The binding site on ComFB, a late competence development protein from Bacillota, poses a mixed chemical problem. Its helices expose aromatic and aliphatic side chains right beside lysines and carboxylates, so a binder must cover greasy surface while accommodating the charges around it.

Target sequence: MSDLKLQNYMEKVVEKKLEEILTDRKEVCDCQQCKLDIMALALNDLPPRYVVTEKGEVFSKIDSLFVQFSTDVTTAIIKAIDQVKTQPRH

The starting design is a 92-residue minibinder that meets this site mainly with its first and third helices and a pair of strands: NARMQLDIIARNFENEFGEETGFKADESSDEEFLTRMRNEFEDALKDDEDGYYYERDPKTGKMVERIVTKAVLEAKAQAVLTQSENLVKALQ

Here is the predicted structure of the unmutated complex.
């Protein structure tokens, strides 16, 4: 059964990559507010990828496996982490 | 370098396809990774129903609909698989 939902695929990508980075970098605060602030900053630096159909989502999943895509996402996340580290809200 | 790029691709594959399959990038050989990637892409291609996405056309600058047929998805999947296969070959 097709499940039609409007979603920005970049939210999924950034969330998963951030969890990966936080697992590797224990010195970065991983509280919910810091994670959400990092995600907001990173997502605002990345072009959105809104998808509707399941096959459109699968296309985006495969596209995310190219090296340049991953580099762009990681760069945005690292920049966001550096900004949040300077002035944490907790 | 080719090792670093291949590790990145495998980690991203784990993130996008690994929850259901249990694939772990750091516990798999390069050949196991390529085999799993082929299998997942074959599964994704079983659905004959078309989809779509929107992108900015680089020639006109306007947003256009792109139809995602089985053939279009297959071409994208093959390009990623070729990228990964070339990286594995470079390490041999």
């Amino acid at each position: 059964m097709s499940d039609l939902k409007l979603q920005n695929y970049m939210e999924k990508v950034v969330e998963k990559k951030l969890e990966e980075i936080l697992t590797d970098r224990k010195e970065v605060c991983d509280c919910q507010q810091c994670k959400l602030d990092i995600m907001a900053l990173a997502l605002n630096d990345l072009p959105p990828r809104y998808v509707v159909t399941e096959k459109g989502e699968v296309f985006s999943k495969i596209d995310s496996l190219f090296v340049q895509f991953s580099t762009d996402v990681t760069t945005a996340i690292i920049k966001a982490i550096d900004q949040v580290k300077t002035q944490p809200r907790h | 370098n080719a090792r670093m790029q291949l590790d990145i691709i495998a980690r991203n594959f784990e993130n996008e396809f690994g929850e259901e399959t249990g694939f772990k990038a750091d516990e798999s050989s390069d050949e196991e990774f390529l085999t799993r990637m082929r299998n997942e892409f074959e599964d994704a291609l079983k659905d004959d129903e078309d989809g779509y996405y929107y992108e900015r056309d680089p020639k006109t600058g306007k947003m256009v609909e792109r139809i995602v047929t089985k053939a279009v998805l297959e071409a994208k999947a093959q390009a990623v698989l070729t990228q990964s296969e070339n990286l594995v070959k470079a390490l041999q």

Every structure and outcome here is a computational prediction, with no experimental measurement behind it. Each design is compared with the running best, initially the starting sequence.

The first design pairs Y52M with Y53W on the binder's first strand. Tyr52 packs against the target's Val52 and Thr53, with a backbone hydrogen bond to the latter, and Tyr53 lies against target Phe59. The design ranks lower. Met52 keeps the backbone bond but loses the packing, while Trp53 holds Phe59 and adds target Arg49. Losing the ring at 52 may be the cost, though either substitution could be responsible.

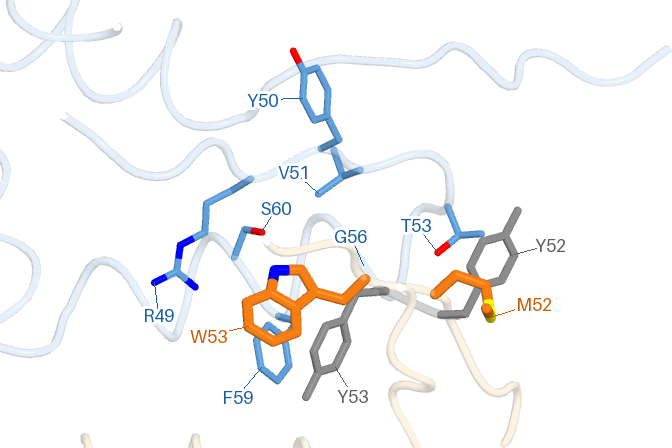
Y52M and Y53W near target Arg49, Thr53 and Phe59, with old side chains gray, new ones orange and target residues blue. Here and below, any dashes link polar atoms that lie close in one sampled model; the discussion ignores those that don't recur across predictions.

F13A and F17D replace phenylalanines on the first helix that touch target Leu65 and Lys61, respectively. This pair ranks below the running best. Neither new residue makes a steady contact, the pose shifts, and the helix loses its packing on target Val67 and Glu20. The rings probably help seat this helix.

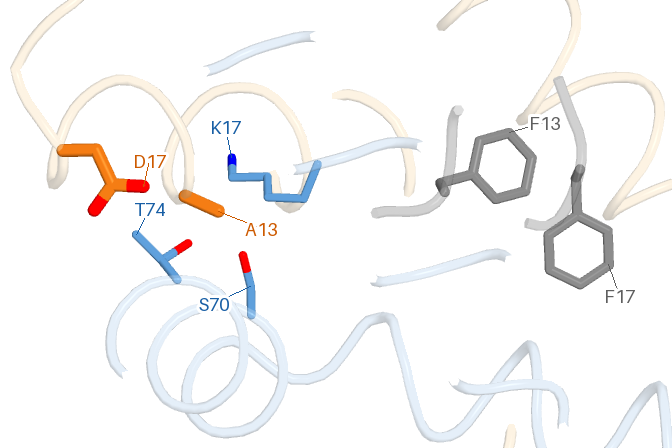
F13A and F17D, with the old binder laid onto the new pose, and target Lys17, Ser70 and Thr74.

On the third helix, V80Y enlarges a valine that rests on target Ile62, Leu65 and Phe66. The ranking is essentially unchanged. Tyr80 keeps Leu65 and Phe66 but not Ile62, so a ring seems to fit here without offering an advantage.

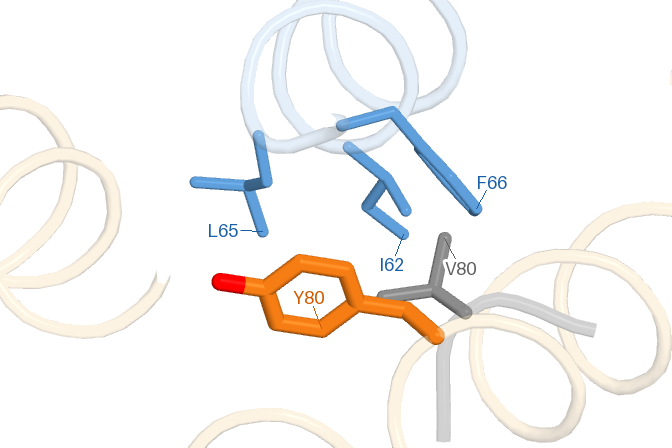
V80Y beside target Ile62, Leu65 and Phe66.

R11Y removes a first-helix arginine that packs on target Glu20 and forms salt bridges with it and Asp24. The design ranks about level. Tyr11 only grazes Glu20, which suggests that the bridges contribute little, as is common for ion pairs exposed to water.

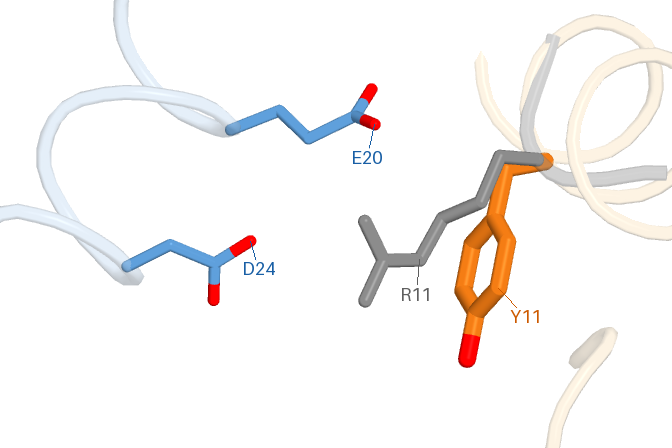
R11Y with target Glu20 and Asp24.

Next come I8T and V72I. The binder's Ile8, on the first helix, just brushes target Ser70, and Val72, on the third, contacts target Phe59. Together they leave the ranking much as it is. Thr8 sits at the fringe of target Lys17 and Ser70, and Ile72 preserves the Phe59 contact, so the interface hardly differs.

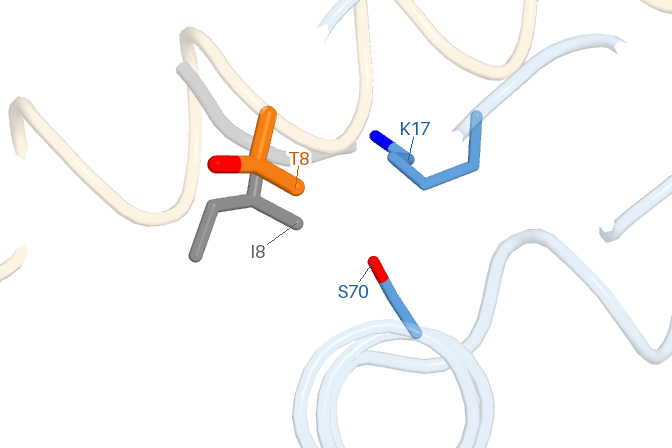
I8T near target Lys17 and Ser70.

R11N puts a short amide in place of the arginine that bridges target Glu20 and Asp24. It ranks alongside the running best. Asn11 scarcely reaches Glu20, further evidence that these bridges are dispensable.

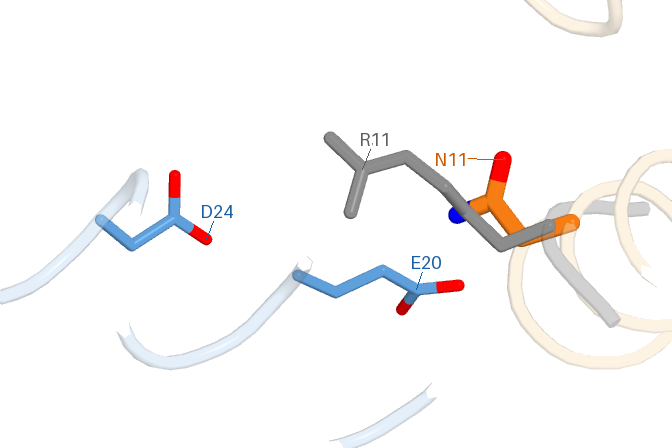
R11N with target Glu20 and Asp24.

R11E reverses that arginine's charge, and K76A shortens a third-helix lysine that lies across target Phe59, Ile62 and Phe66 and pairs with Asp63. No clear change in rank follows. Glu11 packs against target Glu20 despite their like charges, and Ala76 retains only Phe59. Unless the effects cancel, neither positive charge is needed.

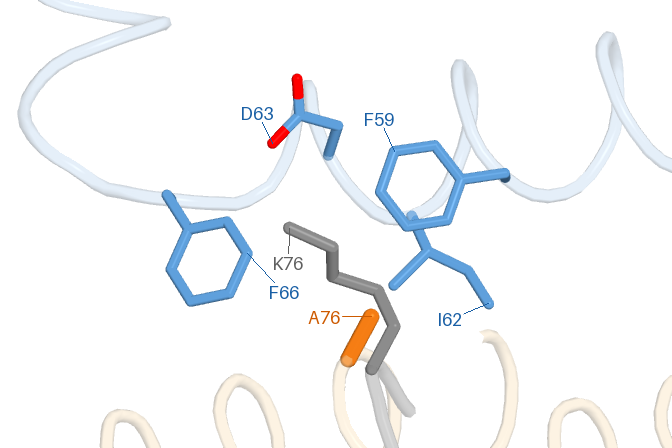
K76A among target Phe59, Ile62, Asp63 and Phe66.

R11K and K76E alter the same two residues, the partners of target Glu20 and Asp24 and of target Asp63. This design ranks higher and becomes the running best. Lys11 touches Glu20 without salt bridges. Glu76 covers target Phe59, Ile62 and Phe66 as the lysine does, but brings a negative charge up against Asp63. Its methylene groups can account for the retained packing, yet the contacts do not explain the gain.

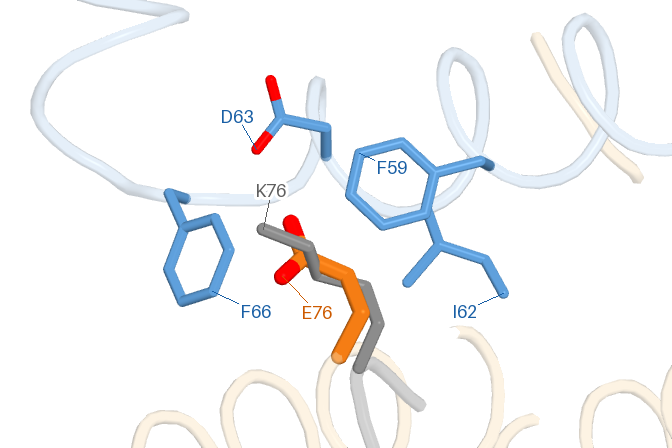
K76E among target Phe59, Ile62, Asp63 and Phe66.

One turn along the third helix, A79E lengthens an alanine that touches target Phe66. The ranking rises, and the substitution is carried forward. Glu79 still packs on Phe66, while on the first helix Ile8 gains target Val67, and Asn12 gains packing and a hydrogen bond to the backbone at target Leu65. Other contacts lapse, including binder Val80 with target Ile62. The benefit may come from a small reseating of the binder.

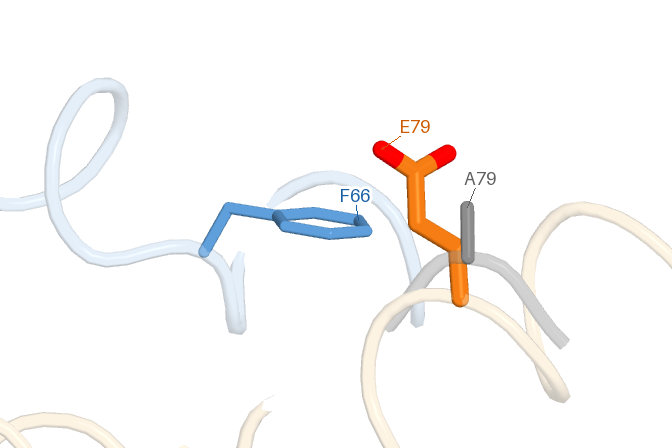
A79E against target Phe66.

K11R restores arginine where the binder's lysine packs on target Glu20. The rank holds steady, so lysine stays. Arg11 recovers the salt bridges to target Glu20 and Asp24 to no evident benefit, which points to K76E as the likelier source of the earlier paired gain.

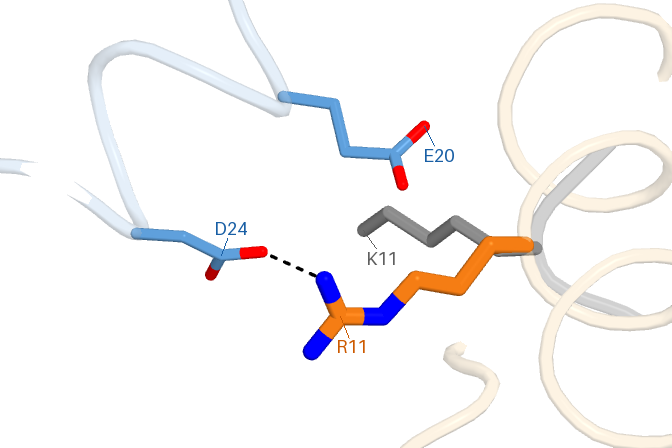
K11R with target Glu20 and Asp24.

L73S and A77V both fall on the third helix. Leu73 nestles among target Lys55, Val58, Phe59 and Ile62, whereas Ala77 barely meets Ile62. The design ranks far lower. Ser73 makes only glancing contact with Lys55 and Phe59, and Val77 now packs on Ile62. A small hydroxyl side chain probably leaves the leucine's hydrophobic niche unfilled, though crowding by the valine cannot be excluded.

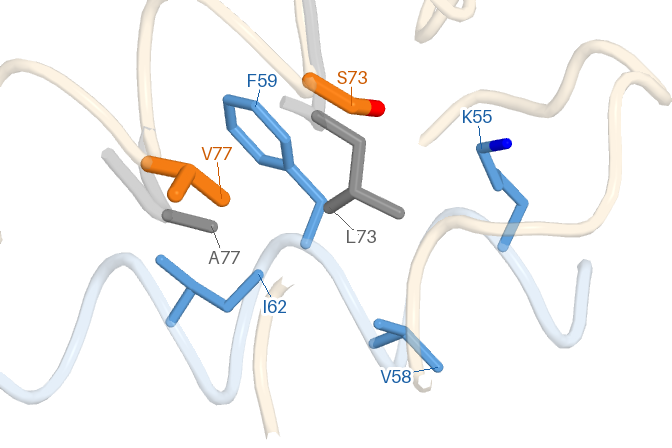
L73S and A77V with target Lys55, Val58, Phe59 and Ile62.

The next design combines N12V and V80E. The binder's Asn12 hydrogen-bonds to target Lys17, Ser70 and the backbone of Leu65, and Val80 packs on target Leu65 and Phe66. It falls far below the running best. No reliable pose emerges, so new contacts cannot be read. Valine cannot make the amide's hydrogen bonds, and glutamate would bring charge onto a greasy surface; either could be enough.

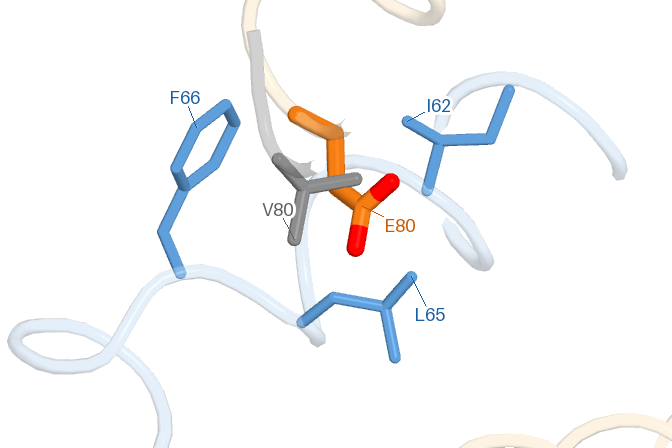
V80E with target Ile62, Leu65 and Phe66.

N15Y replaces a first-helix asparagine that packs on target Lys16 and hydrogen-bonds to Glu20, and Y52T replaces the tyrosine lying on target Val52 and Thr53. The result ranks much lower. Tyr15 lies along target Lys12 and Lys16 without the Glu20 bond, Thr52 keeps only its backbone bond, and binder Asn12 loses its bonds to target Lys17 and Leu65. Lost packing at 52 again accompanies a decline, but again shares the blame.

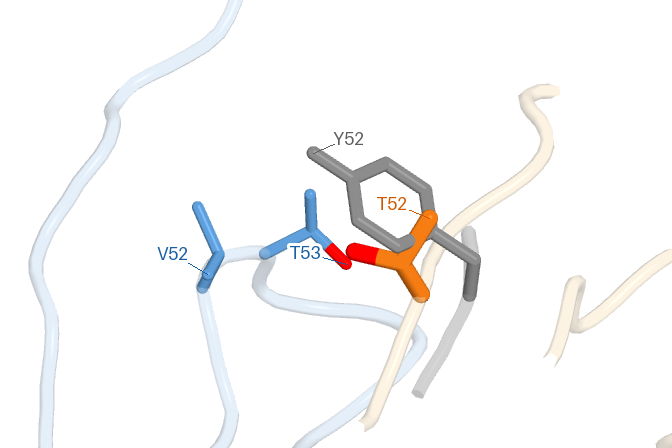
Y52T beside target Val52 and Thr53.

F17L changes a binder ring that now touches both target Lys61 and Leu65. It ranks lower. Leu17 reaches only Lys61, and the neighboring binder Glu16 also loses Leu65. Hydrophobicity alone seems insufficient here, and the reach or flat face of phenylalanine probably matters.

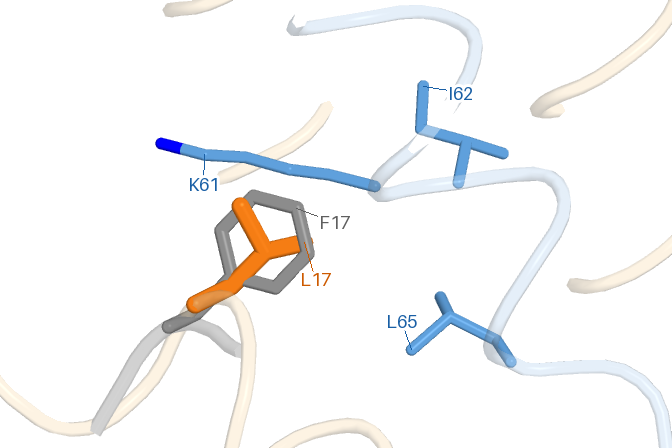
F17L with target Lys61, Ile62 and Leu65.

N12L and L73W act on the asparagine bonded to target Lys17, Ser70 and Leu65 and on the leucine set among target Lys55, Val58, Phe59 and Ile62. The ranking drops steeply. The complex has no dependable predicted arrangement. Leucine at 12 would forfeit the side-chain hydrogen bonds and tryptophan may overfill the niche at 73, but the two effects cannot be separated.

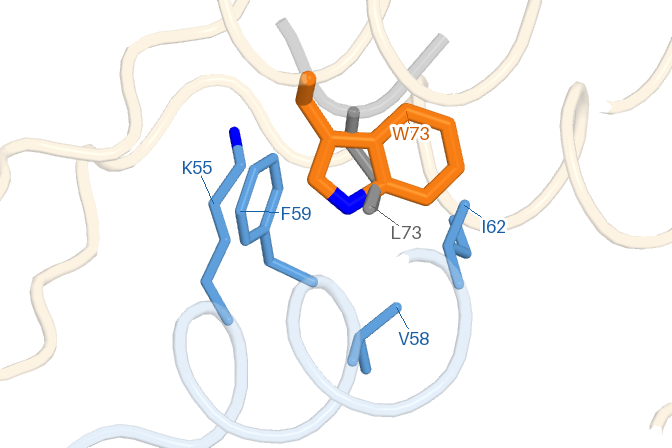
L73W with target Lys55, Val58, Phe59 and Ile62.

N15D swaps amide for carboxylate in the binder residue that contacts target Lys16 and hydrogen-bonds to Glu20. This design ranks lower. Asp15 loses both interactions and sets its charge near Glu20. Since the shape barely changes, the likely cause is the exchange of a hydrogen-bond donor for a repelling group.

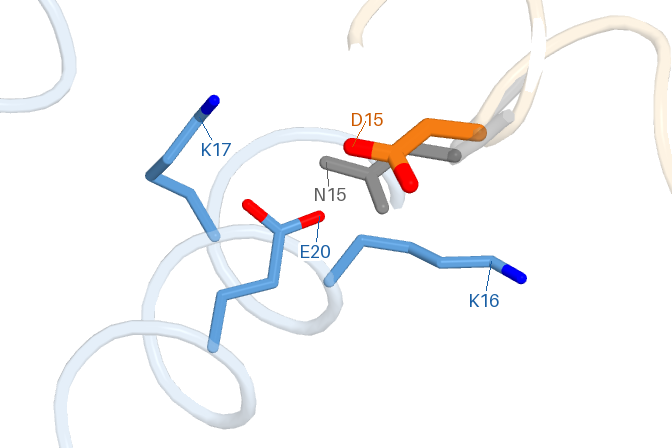
N15D near target Lys16, Lys17 and Glu20.

K11R returns together with E16Q, also on the first helix. Lys11 touches target Glu20, while Glu16 hydrogen-bonds to target Tyr9 and packs on it and Leu65. The pair ranks higher, and both substitutions enter the running best. Arg11 regains its salt bridges, and Gln16 keeps the glutamate's contacts while adding packing and a backbone hydrogen bond with target Lys61. Because K11R alone makes no clear difference, E16Q probably supplies the gain. A neutral amide is easier to bury than a carboxylate and can donate hydrogen bonds as well as accept them.

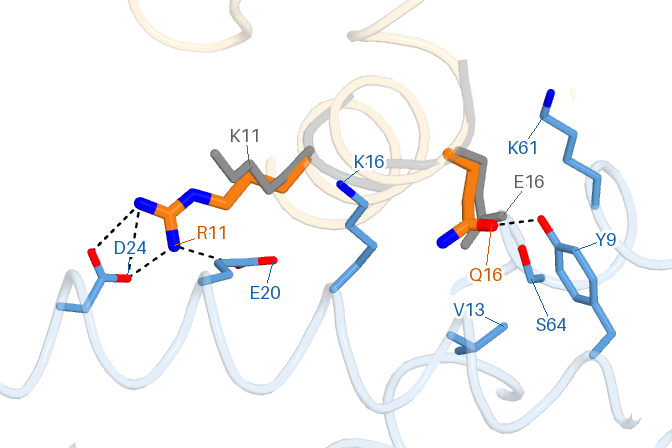
E16Q and K11R with target Tyr9, Lys16, Glu20, Asp24 and Lys61.

V72K places a lysine where the binder's valine contacts target Phe59. The two designs rank about equally, and valine is retained. Lys72 still packs on the ring, presumably through its aliphatic stem. The binder gains contacts with target Arg49 and Tyr50, but Gln16 loses target Lys61, so the changes may offset each other.

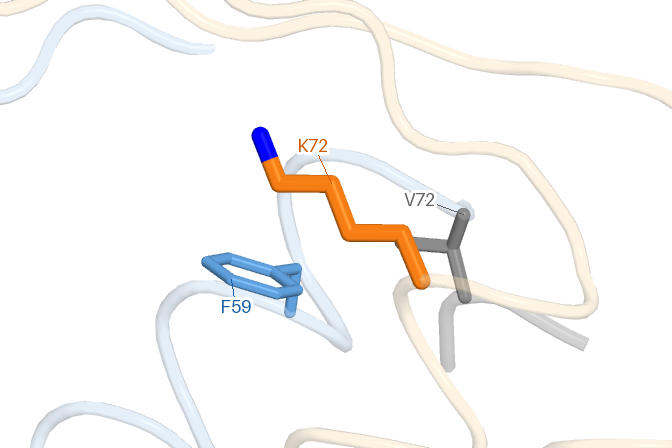
V72K against target Phe59.

The overall best design carries E16Q, K76E and A79E, with position 11 back at its original arginine. It ranks far higher than the start, and its interface is predicted with confidence.

Final sequence: NARMQLDIIARNFENQFGEETGFKADESSDEEFLTRMRNEFEDALKDDEDGYYYERDPKTGKMVERIVTKAVLEAEAQEVLTQSENLVKALQ

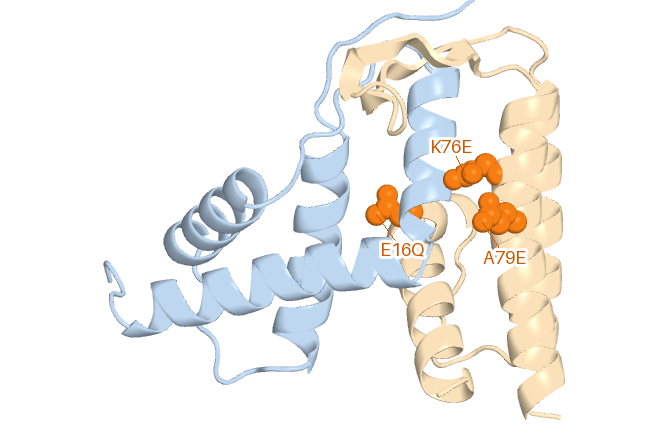
The final complex, with the target pale blue, the binder pale orange and side chains that differ from the start as orange spheres.

The predictions favor a binder that covers the target's hydrophobic stretch from Val58 to Val67 with well-fitted side chains. On the binder, that means phenylalanine at 17 and probably leucine at 73, phenylalanine at 13 and tyrosine at 52, although those three are changed only in paired designs. Position 80 accepts valine or tyrosine, and 72 tolerates aliphatic residues or lysine. Glutamate is favored at 79 and apparently at 76, both against target Phe66, for reasons the contacts leave uncertain.

Along the first helix, the predictions favor neutral amides: glutamine at 16 between target Tyr9 and Lys61, asparagine at 15 facing target Glu20, and probably asparagine at 12 near target Lys17 and Ser70. Position 11 is permissive, and its salt bridges add no clear predicted benefit. The predictions argue against an acid at 15 or a leucine at 17. On the weaker evidence of paired substitutions, they also discourage a hydrophobic residue at 12, an acid at 80, a much smaller or larger residue at 73, and the loss of the rings at 13 and 52.